Minibinder design against an Actinomycetota antibiotic biosynthesis monooxygenase

Target sequence: MFVNLVRFPALVEGREAAFVEWFERSNKVYRDFPGFVLRRLLRSADGSYAAVVEHASELTFMAMHTSPERQQMWDEVEPLLQGRPEPAFFEVVDEVLPESCSLEDRS

Starting binder: SDLLTPLDVALYAIRIVAFYKEDPDVGRQFLRSLVRKAKKSGYSYEDVLRNQREHAEELRRAGDLEGARAAREDIEEFKKIYAEWLRRGGR

Predicted structure:
Amino acid sequence: MFVNLVRFPALVEGREAAFVEWFERSNKVYRDFPGFVLRRLLRSADGSYAAVVEHASELTFMAMHTSPERQQMWDEVEPLLQGRPEPAFFEVVDEVLPESCSLEDRS
Amino acid sequence: SDLLTPLDVALYAIRIVAFYKEDPDVGRQFLRSLVRKAKKSGYSYEDVLRNQREHAEELRRAGDLEGARAAREDIEEFKKIYAEWLRRGGR
Repeated sequence: MFVNLVRFPALVEGREAAFVEWFERSNKVYRDFPGFVLRRLLRSADGSYAAVVEHASELTFMAMHTSPERQQMWDEVEPLLQGRPEPAFFEVVDEVLPESCSLEDRS
Repeated sequence: SDLLTPLDVALYAIRIVAFYKEDPDVGRQFLRSLVRKAKKSGYSYEDVLRNQREHAEELRRAGDLEGARAAREDIEEFKKIYAEWLRRGGR
């Protein structure tokens, strides 16, 4: 599992609603890539935005990030930002998920 | 599996070229990852180049002549990137 933690720069004044709408629309594009796991928009108490993007592997993330579809999404969001997003890349080394079922539930 | 296939290796190299054009620091992060994972899967540098050449040929045989040409150009760009990475002490 591969994770990109992205910090967005400050938004262009008055464009927050457009940015949030863009993110929601972009999720529909990104969810269809092979290896997609999840994508979350985060807002801190100071009003800044970040995103969590998880893929099955580094290679599937790279495929998405170098795609024409991603380029189109970047072209749409760039005018809403006052700089470049800052990525930080991680491999997942441990995780726990809610138990979805038990052997008794399977019977 | 955890091991890279020949196609995986070729695609890694091609995508590293794309990342390098955008941001060489990000490209170097993915290059370090490729070097480590290729070594685990038993691929040398020459195997990476061979896998890229085979991928370009597969595109040509499938009739994607522009894709094949672009893939061959990416081989030459990858060589330059790798040579620079070695000059930086493999970092």

All structures and binding effects described here are computed estimates that would need testing by experiment.

1. The first variant combined F30Y and R36W in the binder's second helix. F30 sat among the target's F2, E58, F61, M62 and F89, and R36 formed a salt bridge with the target's E91. With these mutations, predicted binding ended up far worse, and the starting design remained the incumbent. No reliable bound structure emerged. A hydroxyl may have been costly in such greasy surroundings, though the loss of the positive charge at 36 could also have contributed.

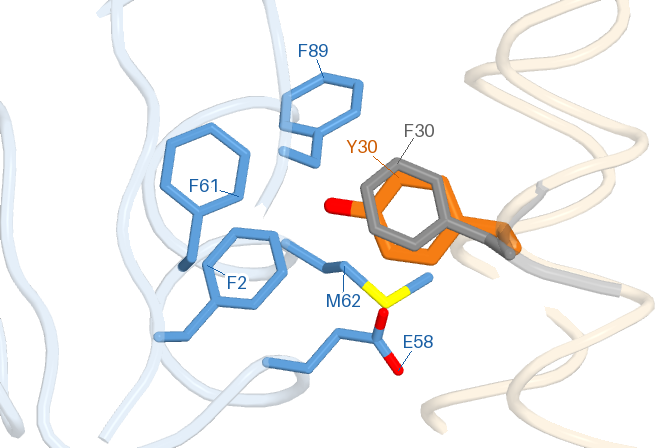
F30Y laid onto the earlier pose, with the old side chain in gray, the new one in orange and target residues F2, E58, F61, M62 and F89 in blue. Only one of the repeated predictions is pictured each time, with dashes for its possible hydrogen bonds; the description keeps to bonds found in a majority of the models.

2. R15Y altered a first-helix arginine that lay along the target's L59, M62 and A63 and hydrogen-bonded to the L59 backbone. V26I enlarged a second-helix valine touching the target's F89. In a word, the prediction was better, and both mutations were carried forward. Y15 gave up the hydrogen bond but extended its coverage to T66, I26 stayed against F89, and binder E22 gained a hydrogen bond to the target's H65. A broad ring plausibly suited this largely nonpolar helical surface, although either mutation could have supplied the gain.

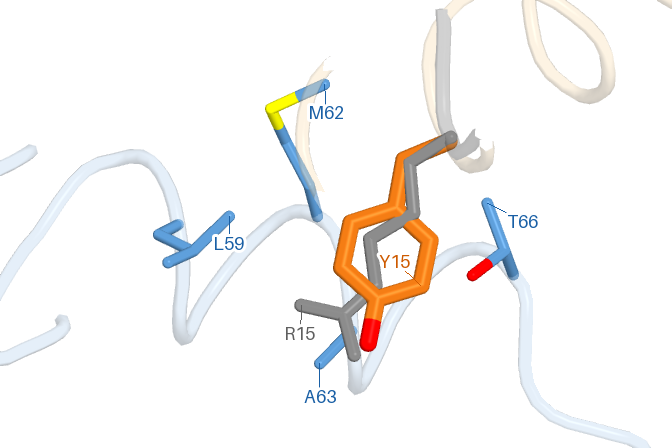
R15Y beside target residues L59, M62, A63 and T66.

3. Y12R replaced a first-helix tyrosine that hydrogen-bonded to the target's E58 and rested against E58, L59 and M62. It came with I81L in the fourth helix, which had no lasting target contact. The computed binding outlook was positive, and this variant became the incumbent. R12 formed a salt bridge with E58 and still touched M62, while L81 remained off the interface. Charge pairing was the likelier explanation, but an effect of L81 on the binder's fold could not be excluded.

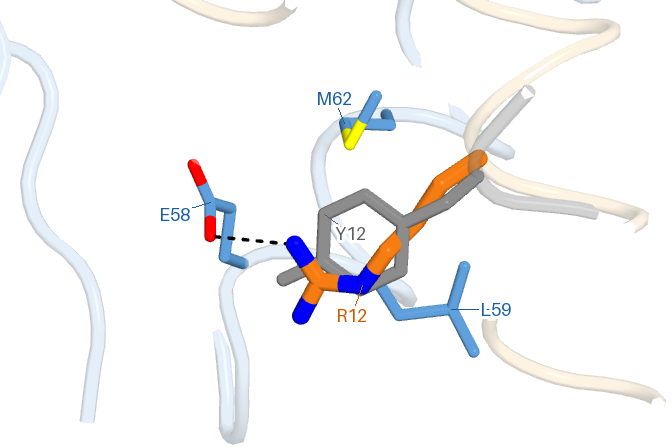
Y12R with target residues E58, L59 and M62.

4. R12K changed the side chain paired with the target's E58, and F30L changed the ring nestled among its F2, F61, M62 and F89. The pair was predicted to be strongly unfavorable and was dropped. K12 preserved the salt bridge and touched L59 and M62, but L30 reached only F89. Binder F19 picked up contact with the target's F61. The contacts pointed mainly to leucine underfilling the space the ring had occupied, though lysine was never tested alone.

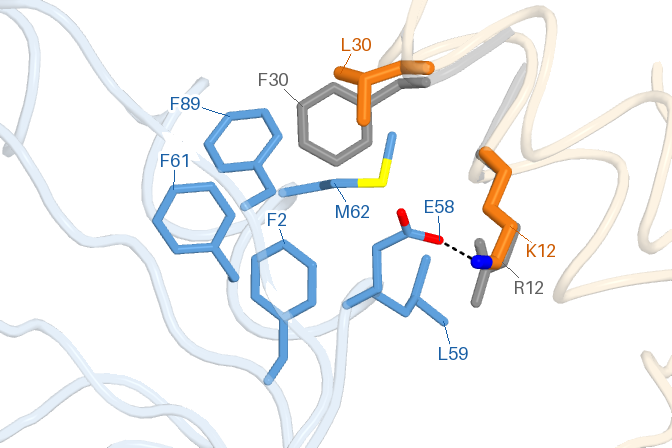
F30L and R12K among target residues F2, E58, L59, F61, M62 and F89.

5. F30I put a branched side chain in that same cluster, while K37P replaced a second-helix lysine that bridged to the target's E58 and E91. With both installed, the binder was expected to be greatly inferior, so the incumbent stood. The model could not settle on a bound arrangement. Isoleucine lacks the ring's reach, and proline both removes the charge and tends to break helices, so either could have been responsible.

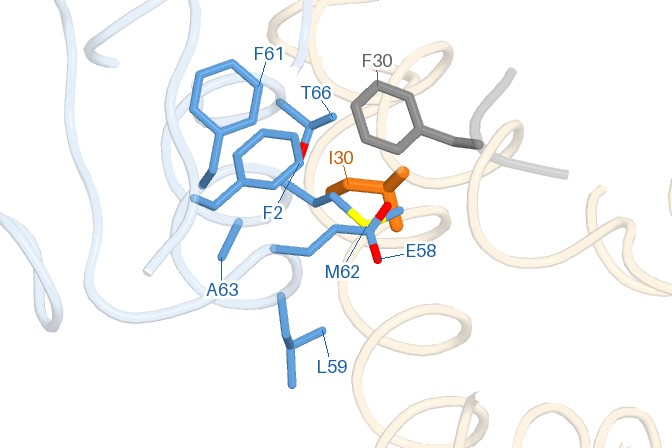
F30I laid onto the earlier pose, near target residues including F2, E58, F61 and M62.

6. F19E introduced an acid where the binder's first helix leaned on the target's M62, H65 and T66. S33N lengthened a second-helix serine that hydrogen-bonded to the target's E58. The binder came out worse in the prediction, and neither mutation was kept. E19 hydrogen-bonded to H65 but lost the nonpolar contacts, whereas N33 held on to E58. Binder D8, E22 and F30 also let go of the target's L59, H65 and F2, respectively. A polar bond was probably a poor trade for hydrophobic cover at 19.

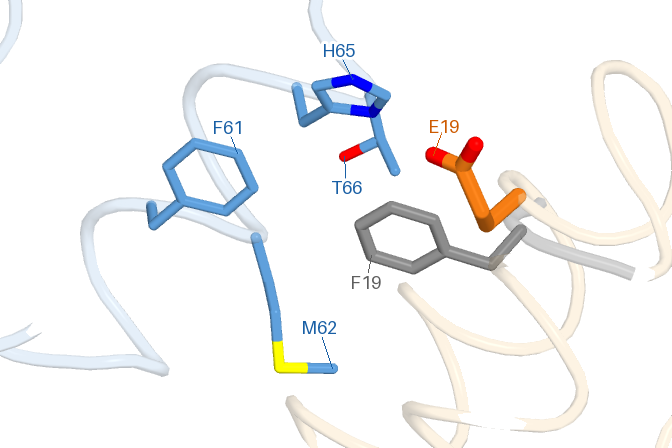
F19E facing target residues F61, M62, H65 and T66.

7. D8F and R12M both replaced charged residues in the first helix with hydrophobic ones. D8 had touched the target's L59, and R12 had engaged its E58 and M62. The predicted verdict was much worse, leaving the incumbent in place. No dependable complex was obtained. Methionine could not have maintained the salt bridge, and a phenyl ring at 8 may have been too bulky, but the two effects could not be separated.

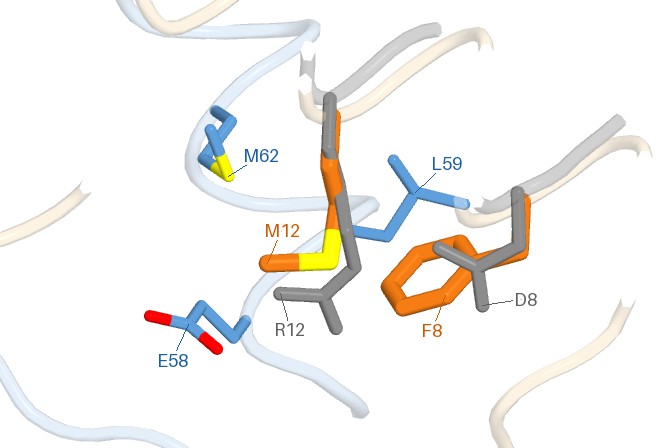
R12M and D8F laid onto the earlier pose beside target residues E58, L59 and M62.

8. Y15M exchanged the ring covering the target's L59, M62, A63 and T66 for a flexible chain. F30I again replaced the ring beside the target's F2, F61 and F89. The modelled outlook for binding was sharply negative, and the variant was set aside. Its placement on the target was uncertain. Both new residues were hydrophobic, which suggested that greasiness could not stand in for aromatic shape at one or both sites.

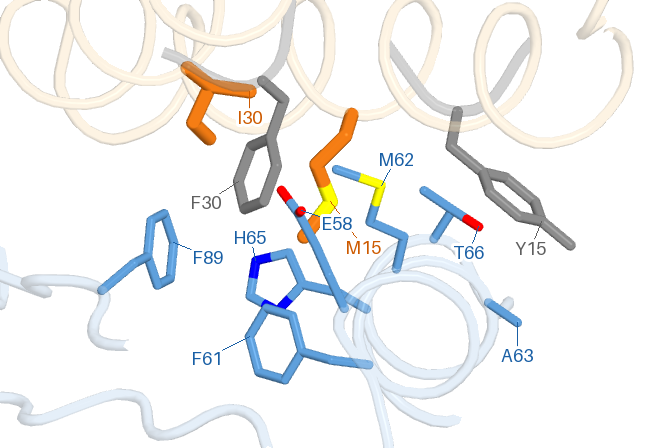
Y15M and F30I with target residues including F61, M62, A63, T66 and F89.

9. Y15D placed a short acid where tyrosine had lain across the target's L59, M62, A63 and T66. L34F enlarged a second-helix residue with no persistent target contact. Together they were computed to be highly unfavorable, and the incumbent was retained. There was no trustworthy binding mode to inspect. Aspartate would have brought charge to a mostly nonpolar patch, and F34 might have disturbed the binder's own packing.

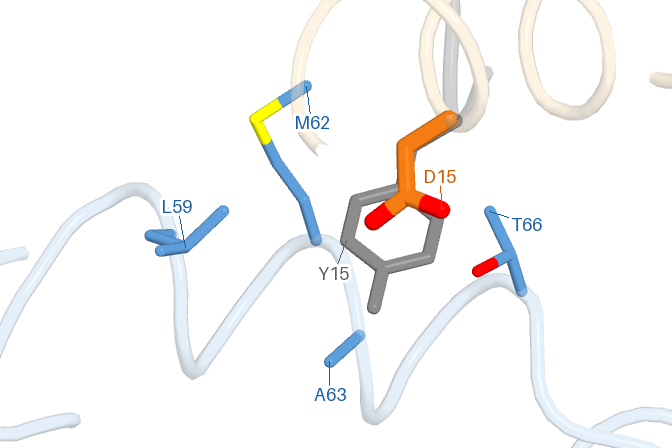
Y15D laid onto the earlier pose over target residues L59, M62, A63 and T66.

10. E22P replaced the first-helix glutamate that hydrogen-bonded to the target's H65, and F30Y returned a hydroxyl to the ring beside the target's F2, F61, M62 and F89. The resulting binder was predicted to be far inferior and went no further. It could not be positioned with any certainty. Proline could not offer the side-chain hydrogen bond. Still, F30Y had now fared badly with different partners, strengthening the suspicion that the site disfavored the hydroxyl.

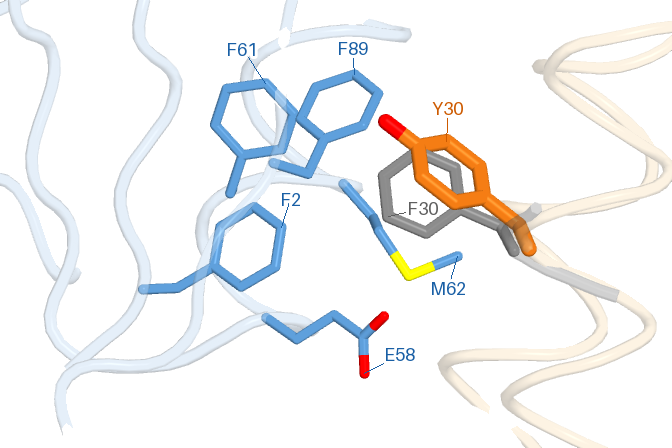
F30Y laid onto the earlier pose among target residues F2, E58, F61, M62 and F89.

11. F19V shrank the side chain lying against the target's M62, H65 and T66. I26F enlarged one that, in the incumbent, touched the target's P87 and F89. Predicted binding ended up much weaker, and both were discarded. F26 added contacts with F61 and H65, and binder D23 formed a salt bridge with the target's R84, but V19 retained only H65. Binder D8, A18 and E22 lost their holds on the target's L59, T66 and H65. The shift in bulk may have unseated the first helix.

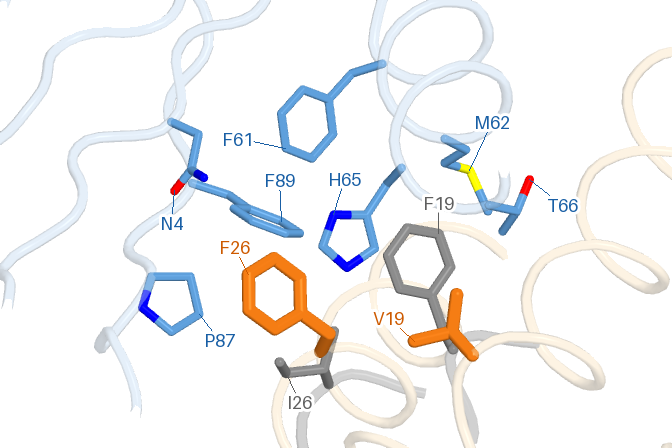
I26F and F19V with target residues including F61, M62, H65, T66, P87 and F89.

12. Y15L substituted leucine for the ring spanning the target's L59, M62, A63 and T66. D23N neutralized a binder loop residue that then had no stable target contact. Much worse summed up the prediction, and the incumbent held. L15 kept M62, A63 and T66 but fell short of L59, and N23 made no lasting contact. Reduced coverage at 15 may have mattered, as may the loop's lost charge, but the modest contact changes did not fully explain so large a drop.

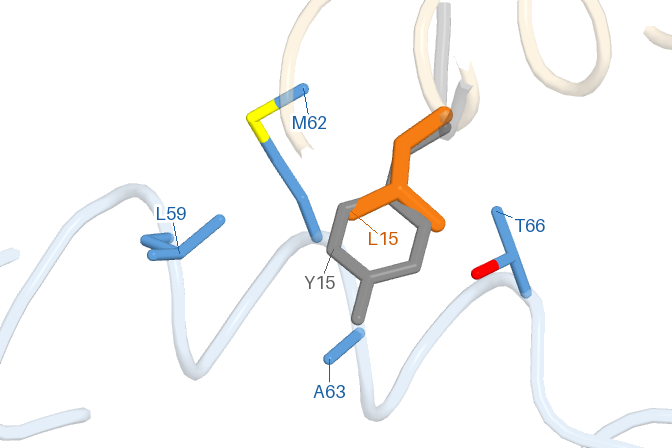
Y15L against target residues L59, M62, A63 and T66.

13. F19L trimmed the residue resting on the target's M62, H65 and T66, and E22Q swapped the acid bonded to H65 for an amide. The predicted outlook was positive, and this variant took over as the incumbent. L19 preserved the ring's contacts, Q22 hydrogen-bonded to both the side chain and backbone of H65, and binder I16 came into contact with M62. Leucine may have allowed a closer fit, while glutamine could donate as well as accept hydrogen bonds. Neither mutation could be credited alone.

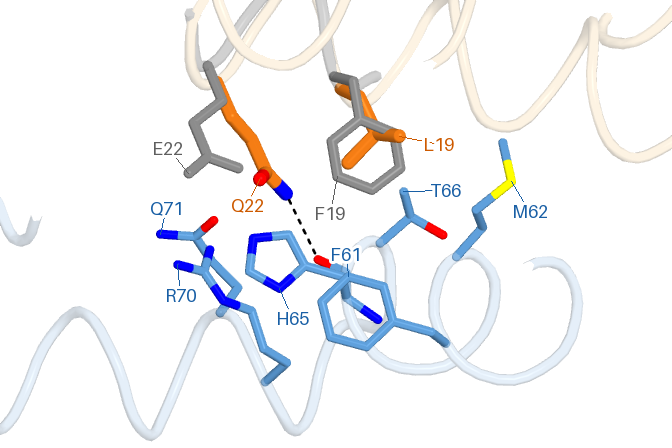
F19L and E22Q near target residues including M62, H65, T66 and R70.

14. D8S shortened the first-helix residue touching the target's L59, and S33V removed the second-helix hydroxyl bonded to the target's E58. The computed effect was very unfavorable, so neither was adopted. The modelling gave no credible complex. Valine would have left a nonpolar group against the carboxylate with no hydrogen bond to offer, a plausible cost, although the contribution of S8 remained unknown.

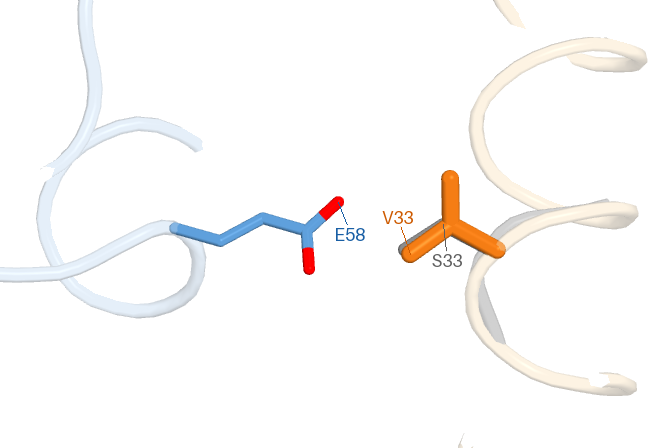
S33V laid onto the earlier pose next to target residue E58.

15. Y15H put a smaller, more polar ring over the target's L59, M62, A63 and T66. Q22N shortened the amide that held the target's H65. With these in place, the binder was predicted to be inferior, and the incumbent stayed. H15 touched M62 and A63 and hydrogen-bonded to T66, but lost L59. N22 lost the H65 bonds and only grazed the target's R70 and R84. Both side chains appeared too short to do the work of their predecessors.

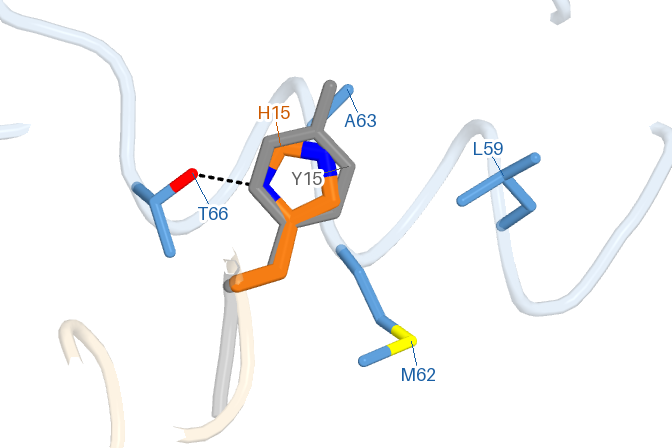
Y15H alongside target residues L59, M62, A63 and T66.

16. R12Y restored the original tyrosine in place of the arginine paired with the target's E58. Y15V put a small branched residue where the ring had covered the target's L59, M62, A63 and T66. Binding was expected to end up far worse, and the variant was not kept. No convincing bound structure resulted. Since Y12 had been compatible with a bound complex earlier, suspicion fell more on valine's poor coverage, perhaps compounded by the missing salt bridge.

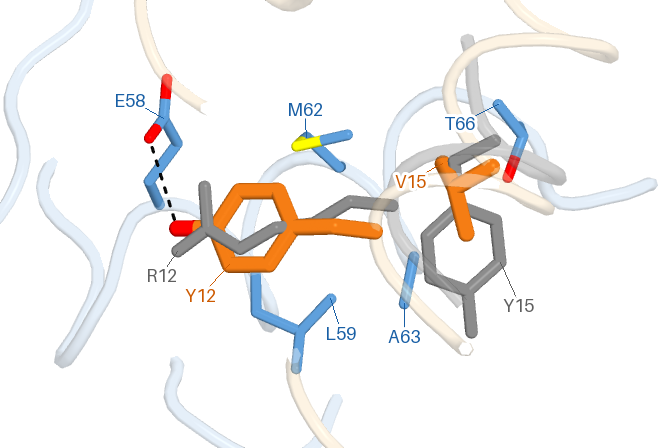
R12Y and Y15V laid onto the earlier pose with target residues E58, L59, M62, A63 and T66.

17. L19F brought phenylalanine back against the target's M62, H65 and T66, while Q22R put a positive charge on the residue bonded to H65. The one-word forecast was worse, and the incumbent was unchanged. F19 made the same contacts as leucine, but binder I16 lost M62. R22 kept the H65 bonds and added one to the target's Q71, yet sat close to the target's R70. Charge repulsion, a looser fit around the ring, or both may have outweighed the extra bond.

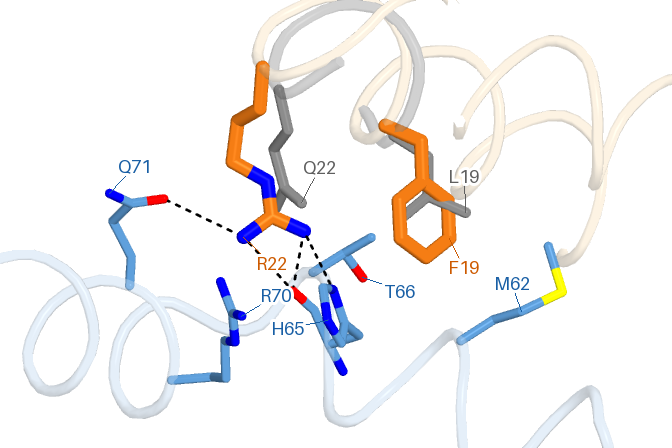
Q22R and L19F with target residues M62, H65, T66, R70 and Q71.

18. R12A removed the side chain that paired with the target's E58 and touched its M62. K37H replaced the lysine bridging to the target's E58 and E91. The predicted binding outlook was strongly negative, and the incumbent survived. The variant found no well-defined position on the target. Because histidine is mostly neutral at physiological pH, the mutations together probably left E58 without either of its positive partners.

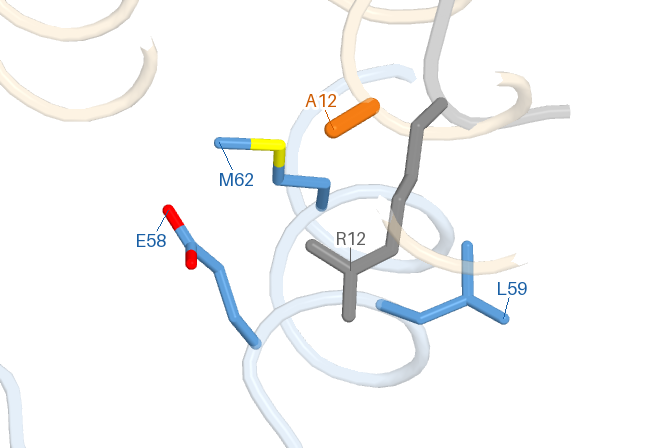
R12A beside target residues E58, L59 and M62.

The best design overall was variant 13, which carried Y12R, R15Y, F19L, E22Q, V26I and I81L. It was predicted to bind far better than the starting design, and its interface was modelled with confidence.

Final binder: SDLLTPLDVALRAIYIVALYKQDPDIGRQFLRSLVRKAKKSGYSYEDVLRNQREHAEELRRAGDLEGARAAREDIEEFKKLYAEWLRRGGR

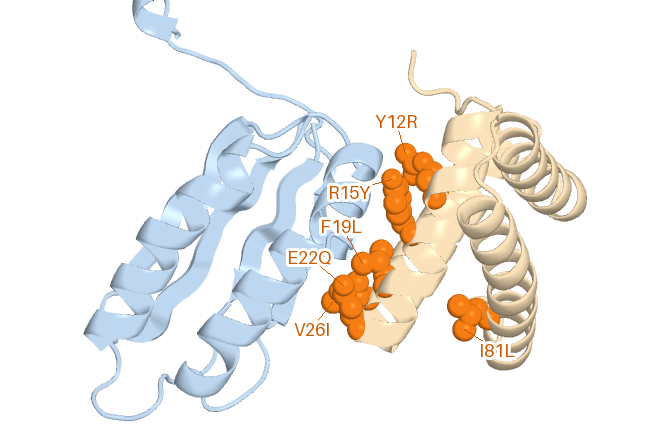
The whole final complex, with the target in pale blue, the binder in pale orange and the side chains that differ from the start as orange spheres.

The predictions favored a hydrophobic center built from the binder's first two helices. Binder F30 filled the space among the target's F2, F61, M62 and F89, and every variant that put tyrosine, leucine or isoleucine there fared far worse, though always alongside another mutation. Position 15 did best with tyrosine spread across the target's L59, M62, A63 and T66. Position 19 suited a hydrophobic residue long enough to span the target's M62, H65 and T66, with leucine in the best design. Isoleucine at 26 covered the target's P87 and F89.

Around that center, the predictions favored matched polar partners: binder R12 and K37 as positive charges for the target's E58, with K37 also reaching E91, and S33 as a hydrogen-bond donor to E58. Position 22 did best with glutamine, neutral and long enough to hold the target's H65. Binder D23 also paired with the target's R84 in the final model.

The changes to avoid, on this computed and always paired evidence, were replacing F30, shrinking Y15, putting acids at 15 or 19, stripping E58 of its partners, bringing positive charge near the target's R70, and placing proline in the binding helices. Added contacts did not ensure better predicted binding when they came with lost contacts or like charges nearby.